# Nanobody replacements against an Amycolatopsis peptidase inhibitor family I36 protein

Target, the peptidase inhibitor family I36 protein from Amycolatopsis: MRRIINACAALGLLTLAAATPAAANSVATQTPHAAPSATLECPPGWFCAWAQDSGRRLATQVSIPDLRVHDMDNQVDYLWNRTSVTWCAHQGISYTGPVMRVSPGWKGGVLPQEGISSLMRAC

Starting nanobody (VHH), numbered sequentially rather than by an antibody scheme: QVQLQESGGGLVQAGGSLRLSCAASGTLSSDNTMGWYRQAPGKEREFVATIEEDGDAIYADSVKGRFTISRDNAKNTVYLQMNSLKPEDTAVYYCAVFDPFSGGPEYWGQGTQVTVSS

This is the structural model for those sequences.
């Protein structure tokens, strides 16, 4: 999902609705989803992913090559890495396509249109 | 803008202890995560420990049981208590504050040298 923001996929430079000033280039920056209210759902030592719009969550200690088997492909909107290793969230199935590296201890929202399809442990 | 200042590094014999400190100045986002990384000569910078505002901590496997991360939120300061030090702990130790959107650290301190002699 690395690319999106360079152009902010929705807003090539000039299809925007007259955003004013240079800073806005000019669309409202999308805010990632808020944290799930139940932080109790990611145990220590696990990597967790949420698709909050569909009410789904995943906790794993192993790589997931295909999020479709969990009905979460392209739906992930929040991550929490409670493991001691880096994980890679890939846009393609089987650890292909653009990647987001998720450091140990990191938690935060991601945009579902970034299309996370697989999770690799220890990248 | 966030600025980070480490202190507490030095030379110590194997089996010894050191306590590192890192004071953050500037504006920290709410619910921020702070941490420690280290880089030995000729190696890539590696994760050591992180701590959330509520005290939840994650450790690299190589330091579990020997290192303890803590923080004082009133002072925006993170600490690393390093016990039972080994020569392989020799590195420059960096304080970091995570970026809320990118998956990892955004701000780094200048680093403090820790040298463990055998």

All structures and binding outcomes here were computed predictions, and none was measured in an experiment.

## CDR1, CDR2 and the middle of CDR3

Step 1 made the replacement Asp31Asn in CDR1, where the binder's aspartate formed a salt bridge with target Lys107. Relative to the starting design, it greatly weakened the predicted association. The variant could not be placed on the target with confidence. Asparagine has nearly the shape of aspartate but no charge, so the result suggested that the attraction to the lysine was what mattered.

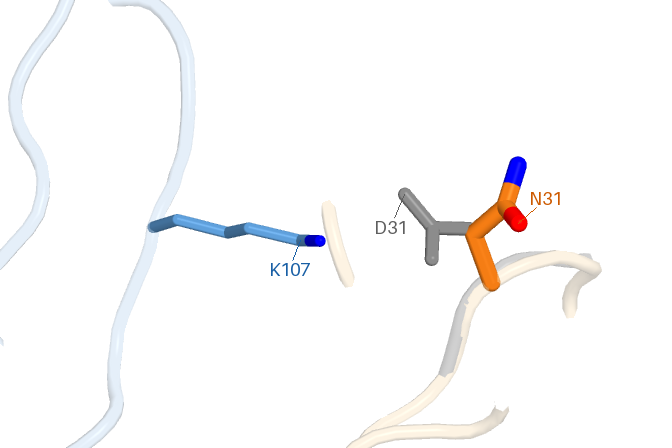
Asp31Asn laid onto the earlier design's pose, with the old side chain in gray, the new one in orange and target Lys107 in blue. Here and below, any dashes link polar atoms that lie close in one sampled model; a bond that most other predictions lack is treated as absent in the text.

Step 2 tried Phe101Ile in CDR3, where the phenylalanine rested against target Pro32. The prediction marked this as probably a much worse binder. No reliable arrangement of the complex emerged. Isoleucine is also hydrophobic, so the loss may have come from exchanging a flat ring for a shorter side chain that branches close to the backbone.

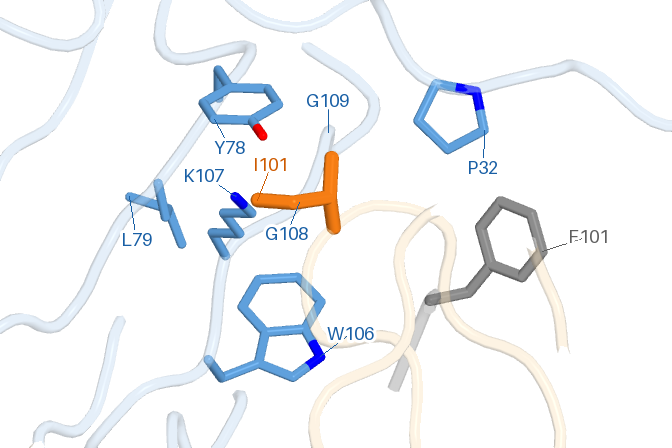
Phe101Ile laid onto the earlier design's pose, with target residues including Pro32, Tyr78 and Trp106.

Step 3 evaluated Asp56Ala/Tyr59Phe in CDR2. Binder Asp56 had a salt bridge to target Arg82, while binder Tyr59 only grazed target Ser84. The result was predicted to be a far looser binder than the best design so far. Ala56 kept just a trace of contact with the arginine, and Phe59 grazed the serine as before. The lost charge pair was the likelier cause, although neither replacement was tested alone.

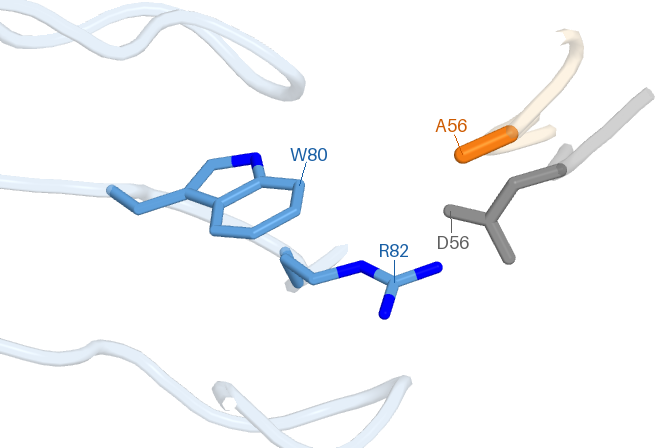
Asp56Ala, shown with target Trp80 and Arg82.

Step 4 combined Thr33Ser/Asp99Glu. Thr33 in CDR1 made slight contact with target Gly105, and Asp99 in CDR3 had a backbone hydrogen bond with target Trp106. Together the replacements sharply weakened the modelled association. The binder's position became too uncertain to read contacts from. Both changes were conservative, one removing a methyl group and the other lengthening an acid, which hinted that exact geometry mattered at one or both sites.

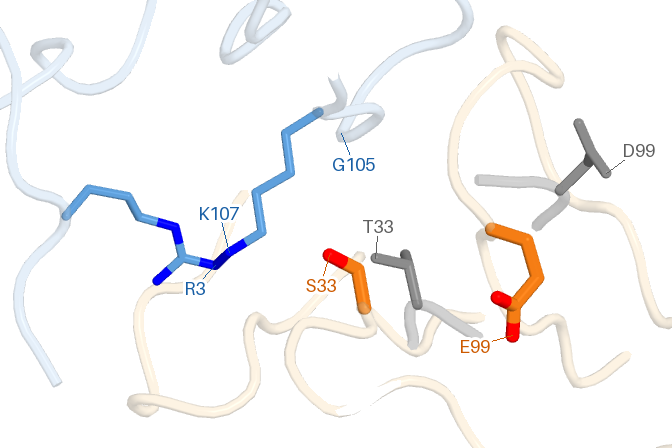
Thr33Ser/Asp99Glu, shown with target Arg3, Gly105 and Lys107.

Step 5 paired Asp56Asn/Phe101Ile, changing the binder's salt bridge partner for target Arg82 and the ring that lay against target Pro32. By prediction, this was probably a much poorer binder. It had no dependable pose. Since Phe101Ile had caused a large loss by itself, the step said little about neutralizing Asp56.

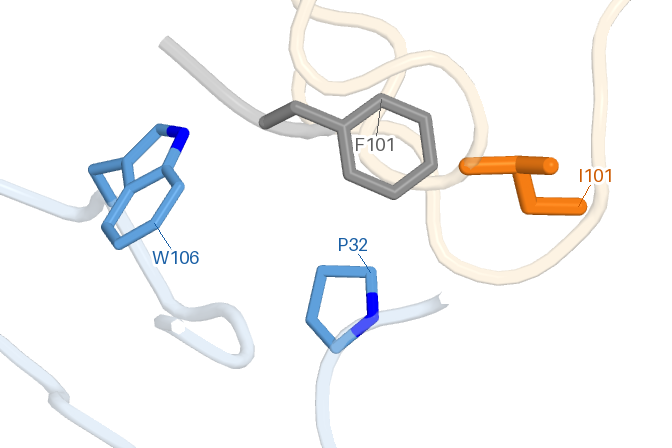
Phe101Ile from the step 5 variant, laid onto the earlier design's pose beside target Pro32 and Trp106.

Step 6 evaluated Tyr59Lys/Phe101Ile. The binder's tyrosine had skimmed target Ser84, and its phenylalanine had leaned on target Pro32. The variant was expected to bind far more loosely than the best design so far. Its placement was again unresolved. The isoleucine was enough to account for that, so the effect of the lysine remained unknown.

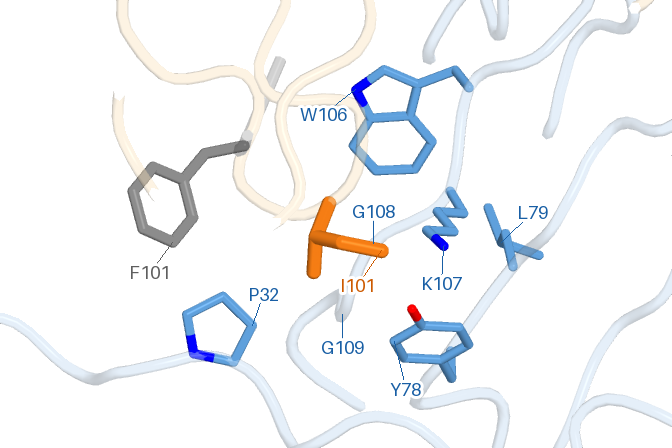
Phe101Ile from the step 6 variant, laid onto the earlier design's pose among target residues including Pro32, Tyr78 and Trp106.

Step 7 made Phe101Tyr, adding a hydroxyl to the binder ring that sat against target Pro32. Relative to the best design so far, still the starting sequence, it strengthened the predicted association and was carried forward. Tyr101 no longer lay against the proline and made only light contact with target Met100 and Trp106. Those contacts did not explain the gain. Possibly tyrosine kept a useful ring shape, which isoleucine lacked, while its polar tip better suited a partly exposed position.

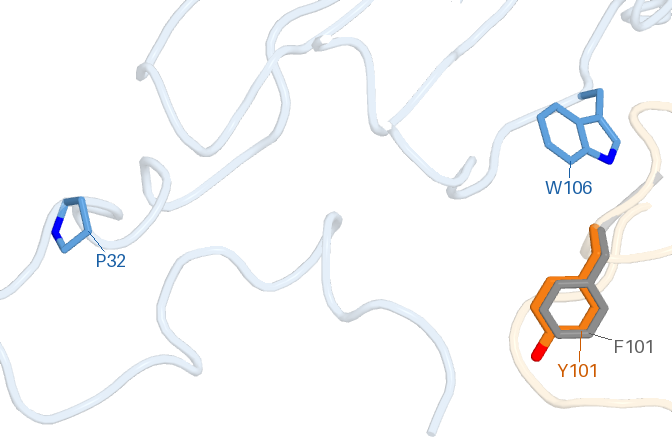
Phe101Tyr, shown with target Pro32 and Trp106.

## The CDR3 stretch near target Met100 to Trp106

Step 8 tried Gly103Phe. The binder's glycine was hydrogen bonded to target Ser103, including a link from backbone to backbone. The computed verdict was probably a much worse binder. No trustworthy complex was obtained. Glycine lets main chains approach closely and can adopt conformations that other residues find costly, and a phenyl side chain may have taken away either advantage.

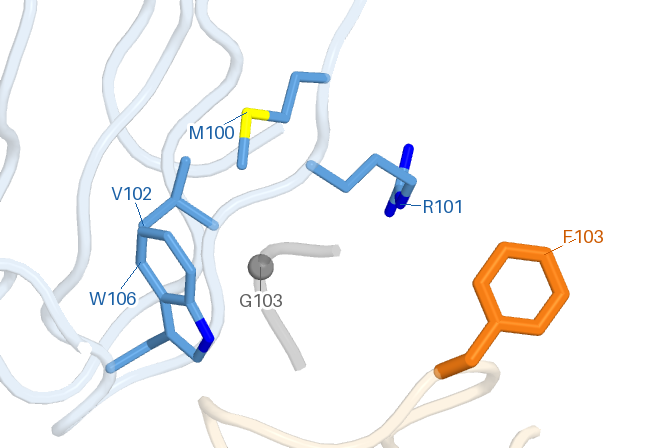
Gly103Phe laid onto the earlier design's pose, with target Met100, Arg101, Val102 and Trp106.

Step 9 evaluated Gly104Leu at the next binder residue, which only brushed target Ser103 and Trp106. The resulting design was predicted to be a far looser binder than the best design so far. It could not be positioned reliably. So little direct contact hardly explained so large a loss, and the glycine may instead have served the shape of the loop.

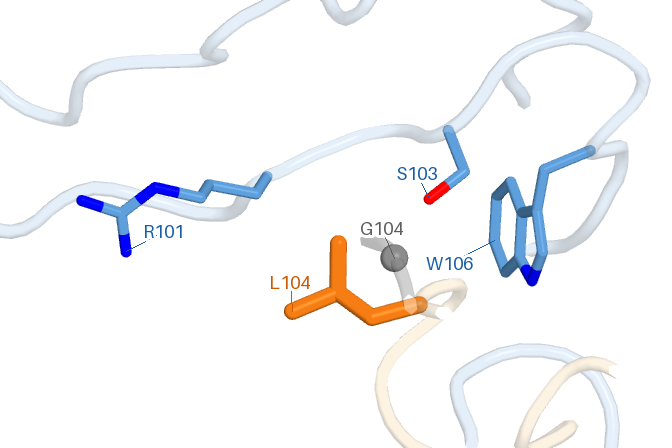
Gly104Leu, shown with target Arg101, Ser103 and Trp106.

Step 10 combined Ile58Gln/Gly103Ser. Ile58 in CDR2 lay against target Arg82, and binder Gly103 supplied the backbone hydrogen bonding to target Ser103. The pair greatly weakened the computed association and left the pose uncertain. Even a small side chain may have been too much at position 103, which would agree with step 8. However, the polar glutamine could also have spoiled the packing against the arginine, and the two effects could not be separated.

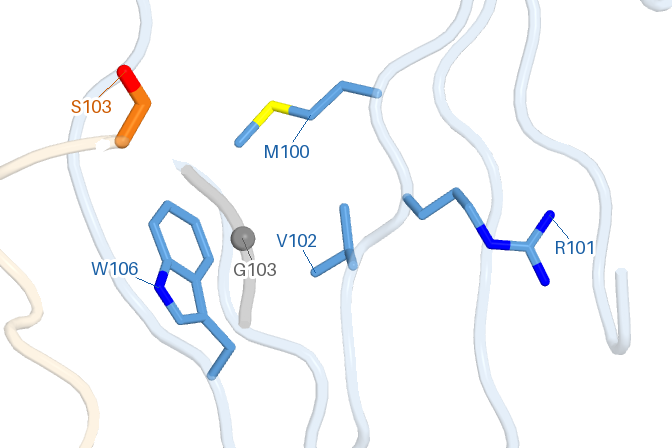
Gly103Ser laid onto the earlier design's pose, with target Met100, Arg101, Val102 and Trp106.

Step 11 made Gly104Tyr, returning to the binder glycine that lightly touched target Ser103 and Trp106. The prediction indicated that this was probably a far weaker binder. No convincing placement was found. An aliphatic and an aromatic side chain had now fared alike here, suggesting either too little room or a need for glycine's backbone freedom. Small side chains were not tried.

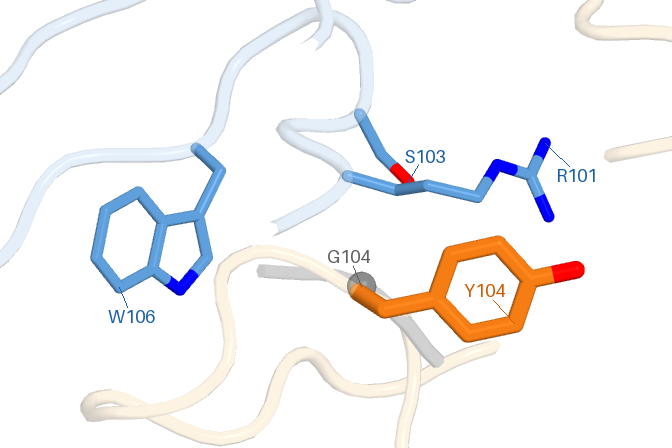
Gly104Tyr, shown with target Arg101, Ser103 and Trp106.

Step 12 evaluated Ser102Ile, at a binder serine in marginal contact with target Met100, Arg101 and Trp106. The variant was modelled as a looser binder than the best design so far, though the drop was smaller than with the glycine replacements. Ile102 still grazed the methionine and tryptophan but lost touch with the arginine. The extra hydrophobic bulk gained no close packing, so a small polar residue seemed to suit this spot better.

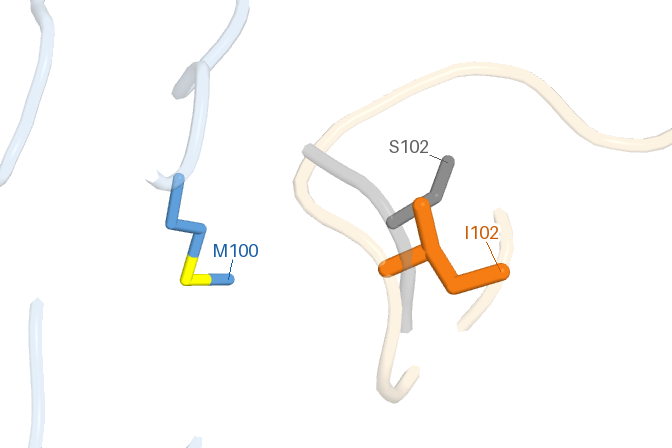
Ser102Ile, shown with target Met100.

## CDR2 and the CDR3 residues around target Trp106

Step 13 paired Ile58Val/Phe98Asn. Binder Ile58 rested on target Arg82, and Phe98 in CDR3 lay across target Gly105 and Trp106. Relative to the best design so far, the pair strengthened the predicted association, and both replacements were carried forward alongside Tyr101. Val58 still met the arginine, while Asn98 stayed against the tryptophan but no longer against the glycine. Smaller side chains may have let the surfaces settle together more easily. No new contact accounted for the gain, however, and neither replacement could be credited alone.

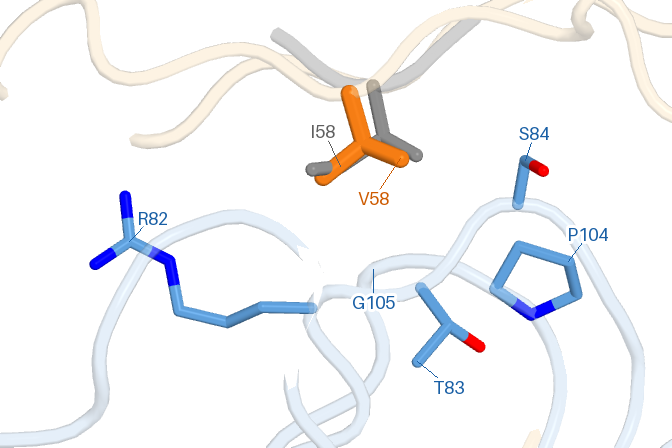
Ile58Val, shown with target Arg82, Thr83, Ser84, Pro104 and Gly105.

Step 14 tried Tyr101Trp on this updated design, in which the binder's tyrosine made glancing contact with target Met100 and Trp106. As modelled, it was probably a much worse binder. The complex had no well-defined arrangement. Aromatic character alone was apparently insufficient, and the larger indole may not have fitted where the single rings of phenylalanine and tyrosine had.

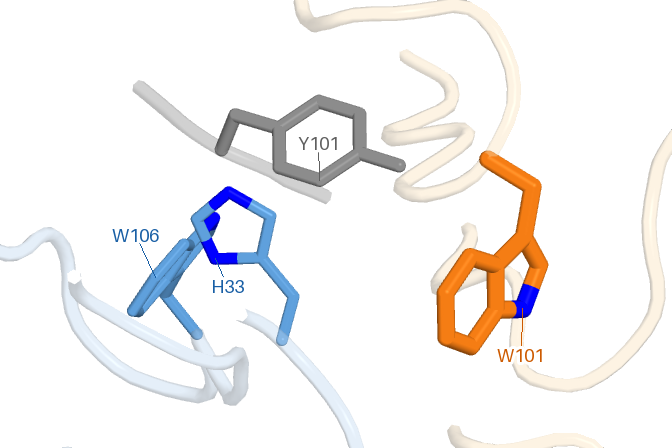
Tyr101Trp laid onto the earlier design's pose, with target His33 and Trp106.

Step 15 evaluated Tyr59Thr/Tyr101Leu. Both binder tyrosines touched the target only lightly, Tyr59 at Ser84 and Tyr101 at Met100 and Trp106. The result was predicted to be a far looser binder than the best design so far. Its contacts could not be assigned with confidence. Loss of the ring at position 101 was a plausible cause, given the isoleucine result, but the threonine may have contributed too.

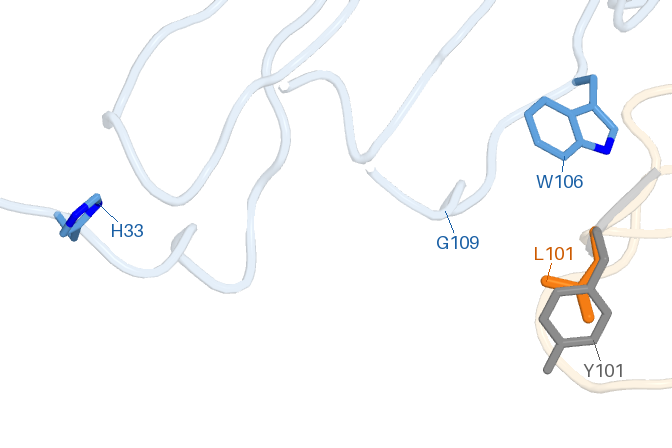
Tyr101Leu, shown with target His33, Trp106 and Gly109.

Step 16 made Pro100Trp in CDR3, where the proline skimmed the target strand from Trp106 to Gly109. Relative to the best design so far, the replacement strengthened the predicted association and was kept. Trp100 settled against target Tyr78, Gly108 and Gly109, and formed a hydrogen bond between its backbone and that of Gly109. Next to it, binder Tyr101 gained close contact with target Gly109 and Leu111.

The two target glycines, having no side chains, probably left an open surface that a broad indole could cover while reaching the nearby tyrosine. Removing proline also restored a backbone NH and relaxed a constraint on the loop, and either may have helped it pair with the target strand.

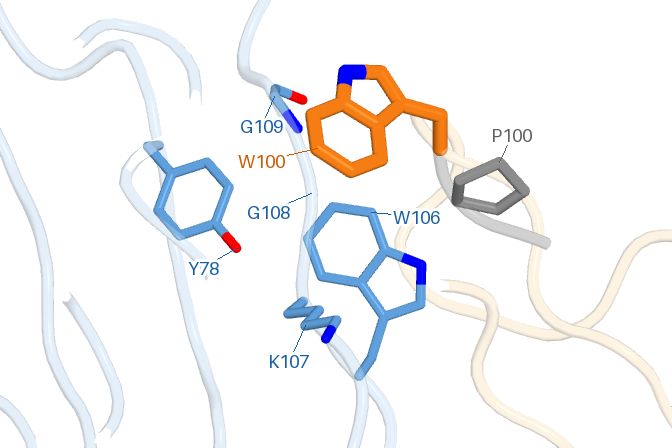
Pro100Trp, shown with target Tyr78, Trp106, Lys107, Gly108 and Gly109.

## The whole interface

The best design overall carried Ile58Val/Phe98Asn/Pro100Trp/Phe101Tyr: QVQLQESGGGLVQAGGSLRLSCAASGTLSSDNTMGWYRQAPGKEREFVATIEEDGDAVYADSVKGRFTISRDNAKNTVYLQMNSLKPEDTAVYYCAVNDWYSGGPEYWGQGTQVTVSS

It was predicted to bind far better than the starting design, and its interface was modelled with confidence.

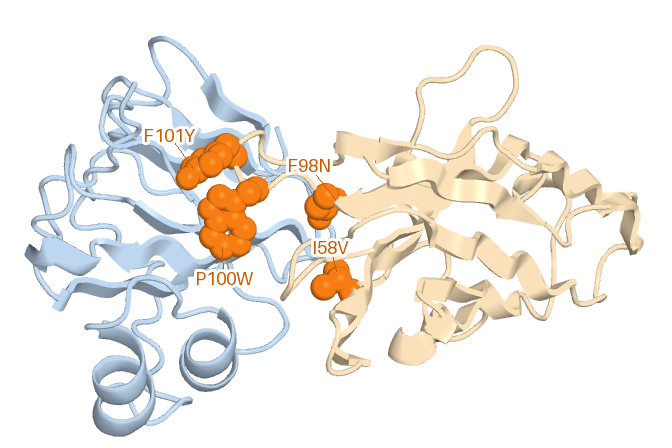
The whole final complex, with the target in pale blue, the binder in pale orange and the side chains that differ from the start as orange spheres.

The predictions favored acidic binder residues opposite the target's basic ones, with Asp31 and Glu52 facing Lys107 and Asp56 facing Arg82. The evidence was clearest for Asp31, since Asp56 was changed only in pairs and Glu52 was never varied. Three other untested binder residues supported the interface: Phe47 against target Pro104, Thr50 against target Gly105, and Asp61 hydrogen bonded to target Ser84.

In CDR3, they favored a loop able to make backbone hydrogen bonds, from binder Asp99, Trp100 and Gly103 to target Trp106, Gly109 and Ser103 respectively. The preferred packing came from tryptophan at binder position 100, over the target's glycines and Tyr78, and from tyrosine at position 101. The smaller Val58 and Asn98 were favored as a pair, against target Arg82 and Trp106.

The predictions argued against neutralizing binder Asp31, putting isoleucine or tryptophan at position 101, exchanging Ser102 for isoleucine, or giving Gly103 or Gly104 a bulky side chain. Added bulk was favored only at position 100, where it found a target surface to cover.